# Minibinder variants against a bacterial transposase

The target is a bacterial transposase, or possibly one domain of it.

Target sequence: MKITRCKLNKKTQRKLVEFFIAEVTARTAADLLGIQPNSAALFYRKIRQVIMYHLDQDAIDVFEGQIELDESYFGGVRKGKRGRGAAGKVAVFGMLKRGGKVYVKIFPDTKTATLMPLITRKIAPDSIVYTDSYRSSYNAIDVSDFSHHRINHSEKFVEDKNHINGVENFWNQAKRVLRKYNGIDRNAFILFIKECEFRFNYGSPKQQLKTLLIWTGI

Starting minibinder sequence: MKSLEEKLQEHLAAMETKSSKERTKLLKEFLEIADASDDPDATEYKLKIQQRWNQLEEEDAANAKSQ

Predicted complex (target, then binder):
């Protein structure tokens, strides 16, 4: 999926991609470039749609080896005519190959029936799988072809490889980045979390820029 | 004659002690210099200064919020 039929000239499009990679907000990029804020915001949305499209193509690959599984809940991601109460959190499932990439997906809940079809489809048999020990959603992994290692955070020490530090680091990064945005619409939240996945997976800003210029066709 | 990398390091150092207005001026100056340069690393240097500039702007916003 490439960016086409954009009113902004190619030089401006290139500068917006560079600002996006540098994590400059669309509003700030608009101020620096002397363009309308809505134009920059719409272009950033096109960038995020391109990112999500290509990440979905890459997600065909099956994970194997040492895999960390976890979920996290994100608040402040609703807009509506009427405010919702405290029940507005979004459940995000994370799957990380150690030494490799993270894959994230939004689910309506984190129950076993919701998660296991993905886990079984995306992780190769005989993989080593690490999860939080207190999550009953992962009990079905114990009777699977995976080598399941549960993490007990109540213990005073962690075994060398018995941890989920990688996916927890991703959650910390994602939450820090997303604090910059108030009231993200639930339907748009996937675009922001996939941007975080991209930044986590695609190396340095230089490497990210190279990849994104290819994907956008700029 | 200073290399583009030397100019980058000078602009980065100056930004650490300047106000938001002066940092933004330094950013725009360097981006113009880099856009005119034949240095094969010019794009990487632009990303470095943009990213540091944004970090400093975010730090200022966080500090103002705490006050």
């Amino acid at each position: 999926m490439k960016i086409t039929r954009c009113k902004l000239n190619k030089k401006t499009q290139r500068k917006l991609v560079e600002f996006f990679i540098a994590e400059v907000t669309a509003r700030t990029a608009a101020d620096l470039l002397g363009i309308q804020p809505n134009s920059a915001a719409l272009f950033y949305r096109k960038i995020r749609q391109v990112i999500m499209y290509h990440l979905d193509q890459d997600a065909i690959d099956v994970f194997e080896g040492q895999i960390e599984l976890d979920e996290s809940y994100f608040g402040g991601v609703r807009k509506g005519k009427r405010g919702r109460g405290a029940a507005g959190k979004v459940a995000v499932f994370g799957m990380l190959k150690r030494g490799g990439k993270v894959y994230v997906k939004i689910f309506p809940d984190t129950k076993t029936a919701t998660l296991m079809p993905l886990i079984t489809r995306k992780i190769a048999p005989d993989s080593i799988v690490y999860t939080d020990s207190y999550r009953s959603s992962y009990n079905a992994i114990d009777v699977s072809d995976f080598s399941h290692h549960r993490i007990n955070h109540s213990e005073k020490f962690v075994e060398d490889k018995n941890h989920i530090n990688g996916v927890e680091n991703f959650w910390n990064q994602a939450k820090r980045v997303l604090r910059k945005y108030n009231g993200i619409d639930r339907n748009a939240f996937i675009l922001f979390i996939k941007e975080c996945e991209f930044r986590f997976n695609y190396g340095s800003p230089k490497q990210q820029l190279k990849t994104l210029l290819i994907w956008t066709g700029i | 004659m200073k290399s583009l990398e030397e100019k980058l390091q000078e602009h980065l150092a100056a930004m650490e002690t300047k106000s938001s207005k002066e940092r933004t001026k330094l950013l725009k100056e360097f981006l113009e210099i880099a856009d005119a340069s034949d240095d094969p690393d010019a794009t990487e240097y632009k990303l470095k200064i943009q990213q540091r500039w944004n970090q400093l702007e975010e730090e200022d916003a966080a500090n103002a919020k705490s006050q």

Every structure and binding outcome described here is computed, not measured.

## L47A and N54V

Predicted binding is greatly reduced relative to the starting design. Binder Leu47 and Asn54 both sit on helix 3. Leucine rests against target Glu18, Ile21, Pro205 and Leu209, while asparagine hydrogen-bonds to the backbone of target Glu23 and touches Val24. The variant cannot be placed reliably. Lost bulk and lost hydrogen bonding are both plausible causes.

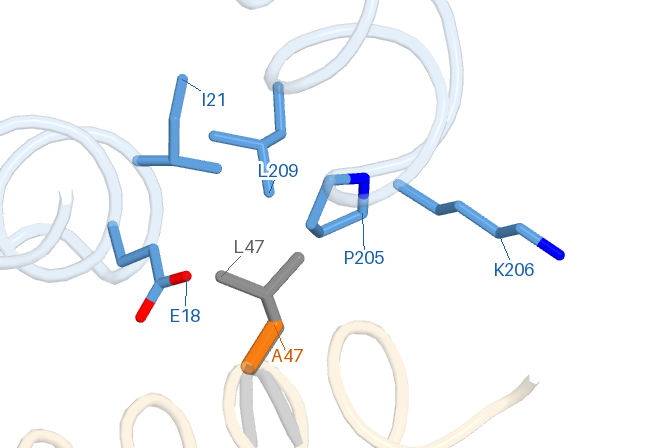
L47A overlaid on the earlier pose near target Glu18, Ile21, Pro205 and Leu209, with the old side chain gray, the new one orange and target residues blue. These views use one predicted model apiece and draw its polar contacts as dashes; a bond that most other predictions lack is treated as absent in the text.

## T43Q

Computed binding goes down. On binder helix 3, Thr43 only grazes target Arg14, Glu18 and Leu209. The longer glutamine hydrogen-bonds to Glu18 and lies against it and Leu209, but binder Leu47 loses its contact with Glu18. The new interactions may come at the expense of existing packing.

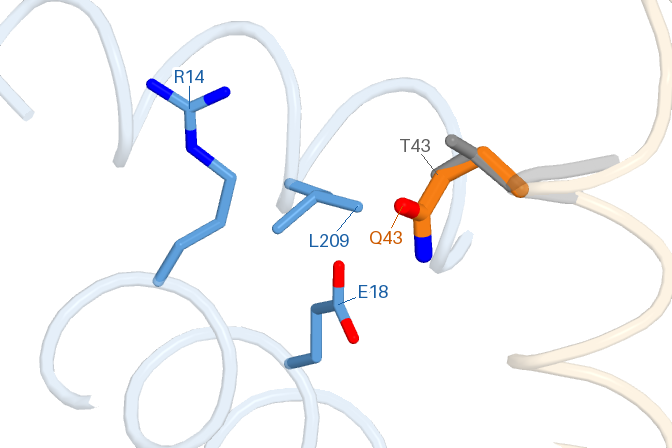
T43Q beside target Arg14, Glu18 and Leu209.

## L31F and N54D

This pair is computed to be highly unfavorable. Binder Leu31, on helix 2, brushes target Phe19, and the variant has no dependable bound structure. Aspartate at binder position 54 lacks the amide that can donate a hydrogen bond to a backbone carbonyl, though the bulkier Phe31 could also contribute.

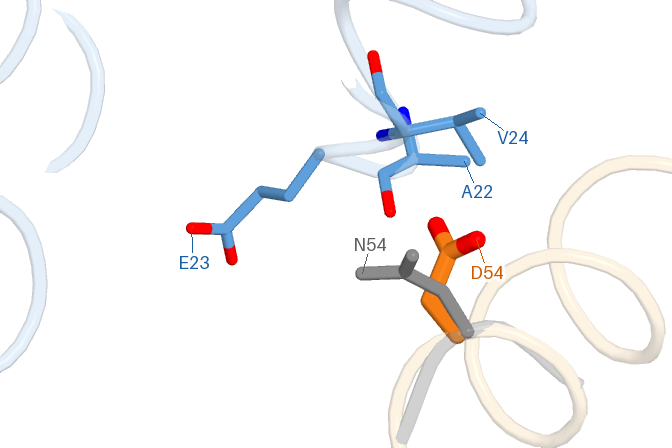
N54D superimposed on the earlier pose near target Ala22, Glu23 and Val24.

## N54K

On its own, N54K sharply reduces predicted binding. Binder Lys54 rests against target Glu23, but the backbone hydrogen bond and the Val24 packing are gone. It also brings a positive charge near target Lys180, which probably adds repulsion.

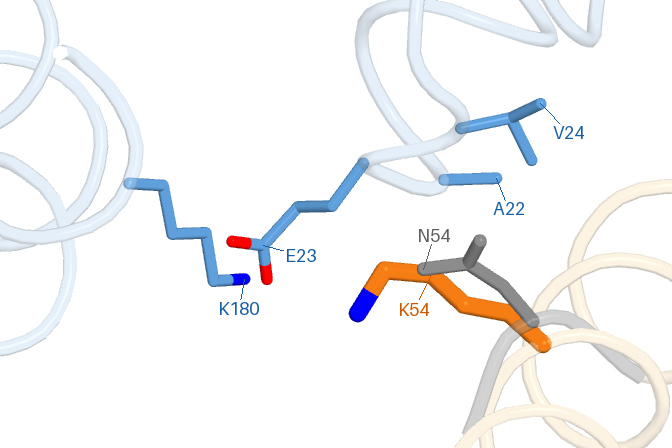
N54K with target Ala22, Glu23, Val24 and Lys180.

## K46M and Q51I

Computed binding falls steeply. On binder helix 3, Lys46 forms a salt bridge with target Glu18, and Gln51 lies against target Pro205. Methionine cannot keep the charge pair, and isoleucine branches close to the backbone. With the variant's placement uncertain, neither substitution can be singled out.

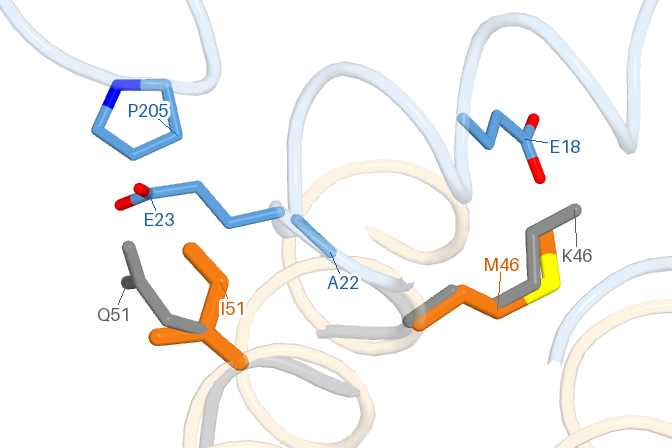
Q51I and K46M overlaid on the earlier pose near target Glu18, Ala22, Glu23 and Pro205.

## E44Y and N54K

These substitutions are expected to hurt considerably. Binder Glu44, on helix 3, packs against target Lys206 and forms a salt bridge that neutral tyrosine cannot make. No trustworthy complex emerges. Because N54K alone already carries a large penalty, the tyrosine's share is unknown.

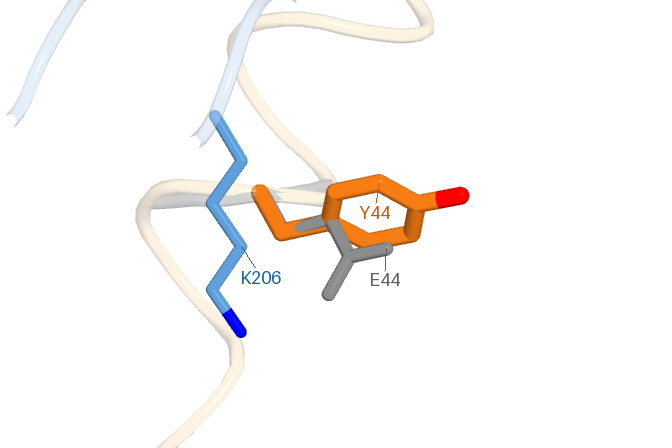
E44Y placed on the earlier pose beside target Lys206.

## N54A

Predicted binding is much reduced. Binder Ala54 makes only glancing contact with target Ala22, Glu23 and Val24. Since alanine adds neither charge nor bulk, losing asparagine's hydrogen bond and packing seems sufficient for a large penalty.

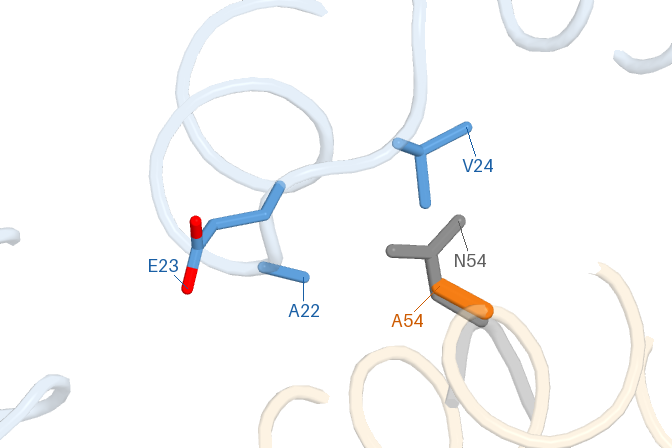
N54A next to target Ala22, Glu23 and Val24.

## L27V and E44R

The combination is computed to be strongly unfavorable. Binder Leu27, on helix 2, just reaches target Leu32, and valine is shorter. Binder Arg44 reverses the charge facing target Lys206. Repulsion is a reasonable guess, but the variant's position is too uncertain to confirm it.

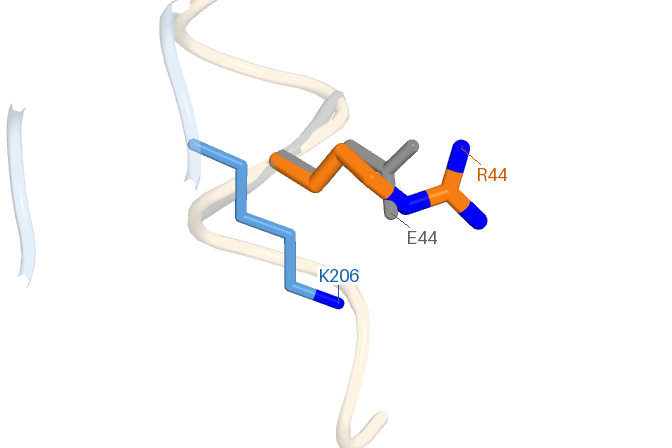
E44R superimposed on the earlier pose beside target Lys206.

## D35P and E58N

Computed binding goes down substantially. Binder Asp35, on helix 2, skims target Lys15, while Glu58, on helix 3, forms a salt bridge with target Lys180. Both negative charges disappear, and proline may distort the helix. The prediction settles on no credible arrangement, leaving the cause open.

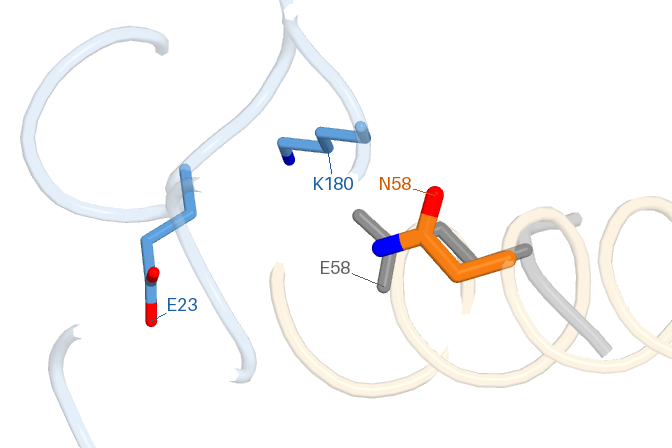
E58N with target Glu23 and Lys180.

## E44R and E58V

Together these greatly reduce predicted binding. They remove the binder's acidic partners for target Lys206 and Lys180, substituting a like charge at the former and a small hydrophobic group at the latter. The variant docks unreliably, and the two effects cannot be separated.

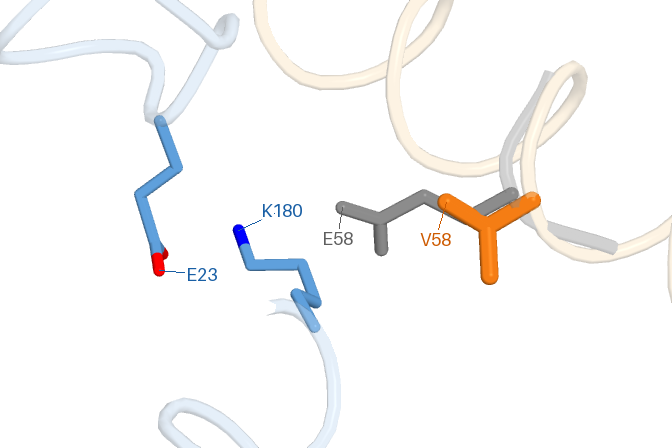
E58V overlaid on the earlier pose near target Glu23 and Lys180.

## E44D

This conservative substitution is expected to hurt. Binder Asp44 keeps both the packing and the salt bridge with target Lys206, so the contacts do not explain the decline. Aspartate's shorter reach or lower helix propensity may matter.

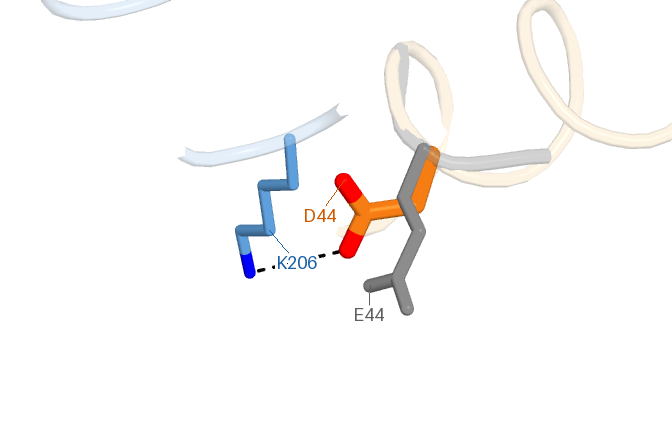
E44D beside target Lys206.

## M15L

Predicted binding is improved, and this variant replaces the starting design as the running best. Binder position 15, on helix 1, has no persistent target contact as either methionine or leucine. Elsewhere, binder Leu31 now packs against target Phe19. The effect is presumably indirect, perhaps through a change in how the binder's helices fit together.

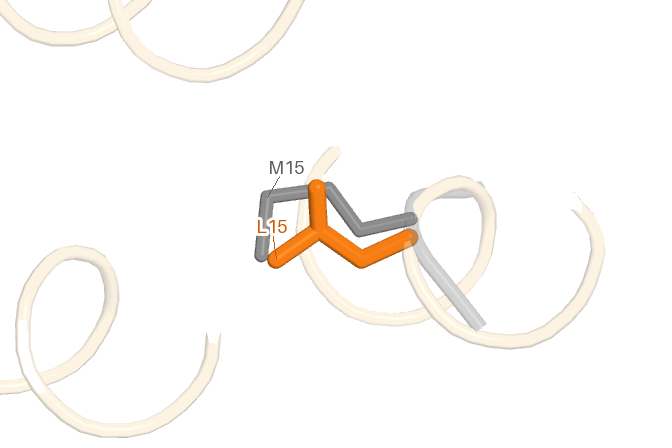
M15L, with no target residue near enough to be drawn.

## E58K

Against the M15L running best, computed binding drops sharply. The salt bridge from binder Glu58 to target Lys180 gives way to neighboring positive charges. This single substitution suggests that the site favors an acid.

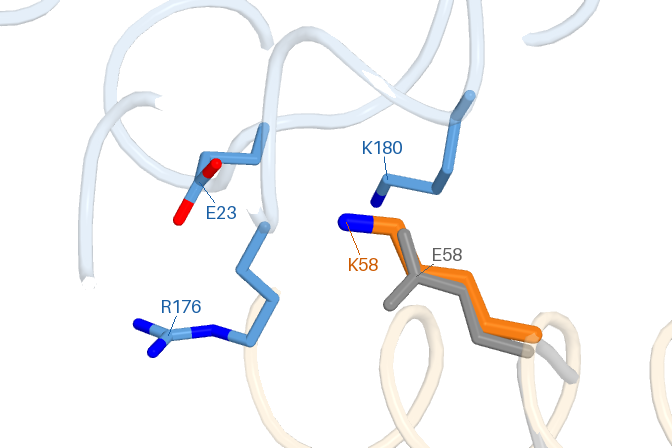
E58K with target Glu23, Arg176 and Lys180.

## T43W and K46H

A large reduction in predicted binding follows. In the running best, binder Thr43 hydrogen-bonds to target Arg14, and binder Lys46 pairs with target Glu18. Tryptophan may crowd the site, while the shorter, mostly neutral histidine is a poor salt-bridge partner. Both explanations are tentative without a reliable bound structure.

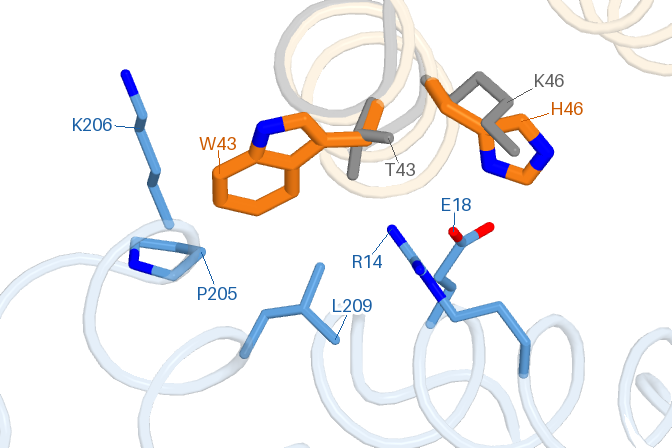
T43W and K46H placed on the earlier pose near target Arg14, Glu18, Pro205, Lys206 and Leu209.

## L27W and W53L

The exchange is computed to be very unfavorable. Binder Leu27 now rests on target Leu32, and binder Trp53, on helix 3, covers target Val24, Thr28 and Leu32. Swapping them preserves composition but leaves the binding arrangement unresolved. This largely hydrophobic patch appears sensitive to where the bulk sits.

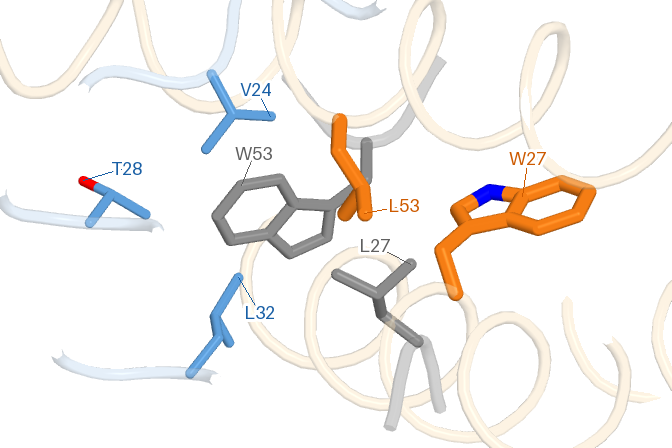
L27W and W53L overlaid on the earlier pose near target Val24, Thr28 and Leu32.

## K28I

Computed binding goes down markedly, and the variant has no convincing placement. Binder Lys28, on helix 2, lies against target Leu32, presumably using its flexible hydrocarbon stem. Isoleucine might seem a natural partner for leucine, and the contacts do not explain the loss. Branching or the missing charge could be responsible.

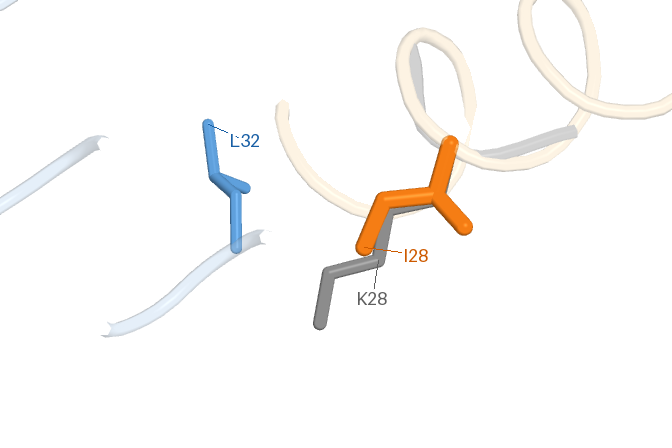
K28I superimposed on the earlier pose beside target Leu32.

## K46R and Q50I

Predicted binding is improved, and both substitutions join M15L in the running best. Binder Arg46 keeps the salt bridge to target Glu18 and adds packing against it, despite approaching the like-charged target Arg14. On helix 3, binder Gln50 touches target Phe19, whereas Ile50 reaches both Phe19 and Ala22. Binder Leu47 trades its contact with Glu18 for one with Ala22. Better nonpolar coverage with a preserved charge pair may explain the gain, but neither substitution is tested alone.

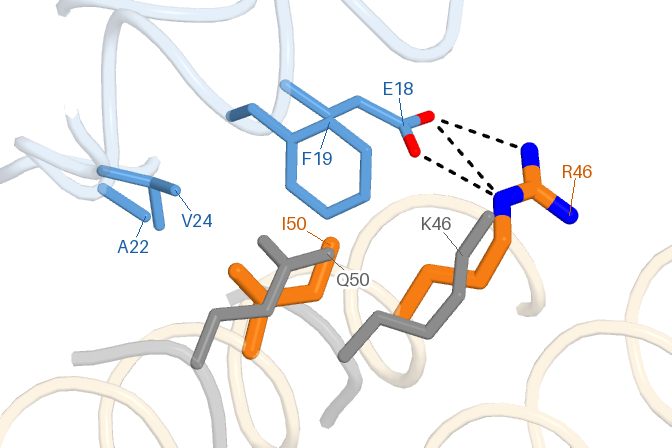
Q50I and K46R with target Glu18, Phe19, Ala22 and Val24.

## The resulting design

The best design overall carries M15L, K46R and Q50I. Its predicted binding is greatly improved over the start, and its interface is modelled with confidence.

Final sequence: MKSLEEKLQEHLAALETKSSKERTKLLKEFLEIADASDDPDATEYRLKIIQRWNQLEEEDAANAKSQ

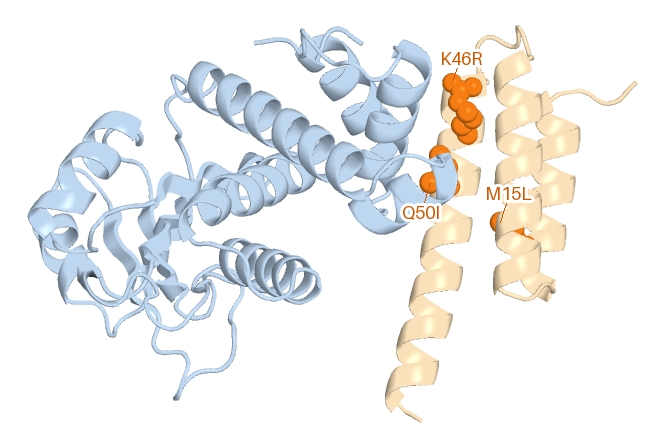
The whole final complex, with the target pale blue, the binder pale orange and side chains that differ from the start as orange spheres.

## What the predictions favor

The predictions favor a hydrophobic center on binder helix 3. Leu47 covers target Ile21, Ala22, Pro205 and Leu209, Ile50 meets Phe19 and Ala22, and Trp53 lies on Thr28 and Leu32. Binder Gln51 adds packing against target Ala22 and Pro205. From binder helix 2, Leu27 and Lys28 reach target Leu32, and Leu31 reaches Phe19. Leucine is preferred to methionine at binder position 15, away from the interface.

Around this center, the favored binder residues match their polar partners: Asn54 for the target Glu23 backbone, Thr43 for Arg14, Glu44 for Lys206, Glu58 for Lys180, Asp35 for Lys11 and Lys15, and a long basic residue at position 46 for Glu18.

Single substitutions argue most strongly against replacing binder Asn54, reversing the charge of Glu58 or putting isoleucine at position 28, and less strongly against shortening Glu44 or lengthening Thr43 to glutamine. Shrinking binder Leu47 or Trp53 and putting proline in helix 2 also look risky, although that evidence comes only from paired substitutions.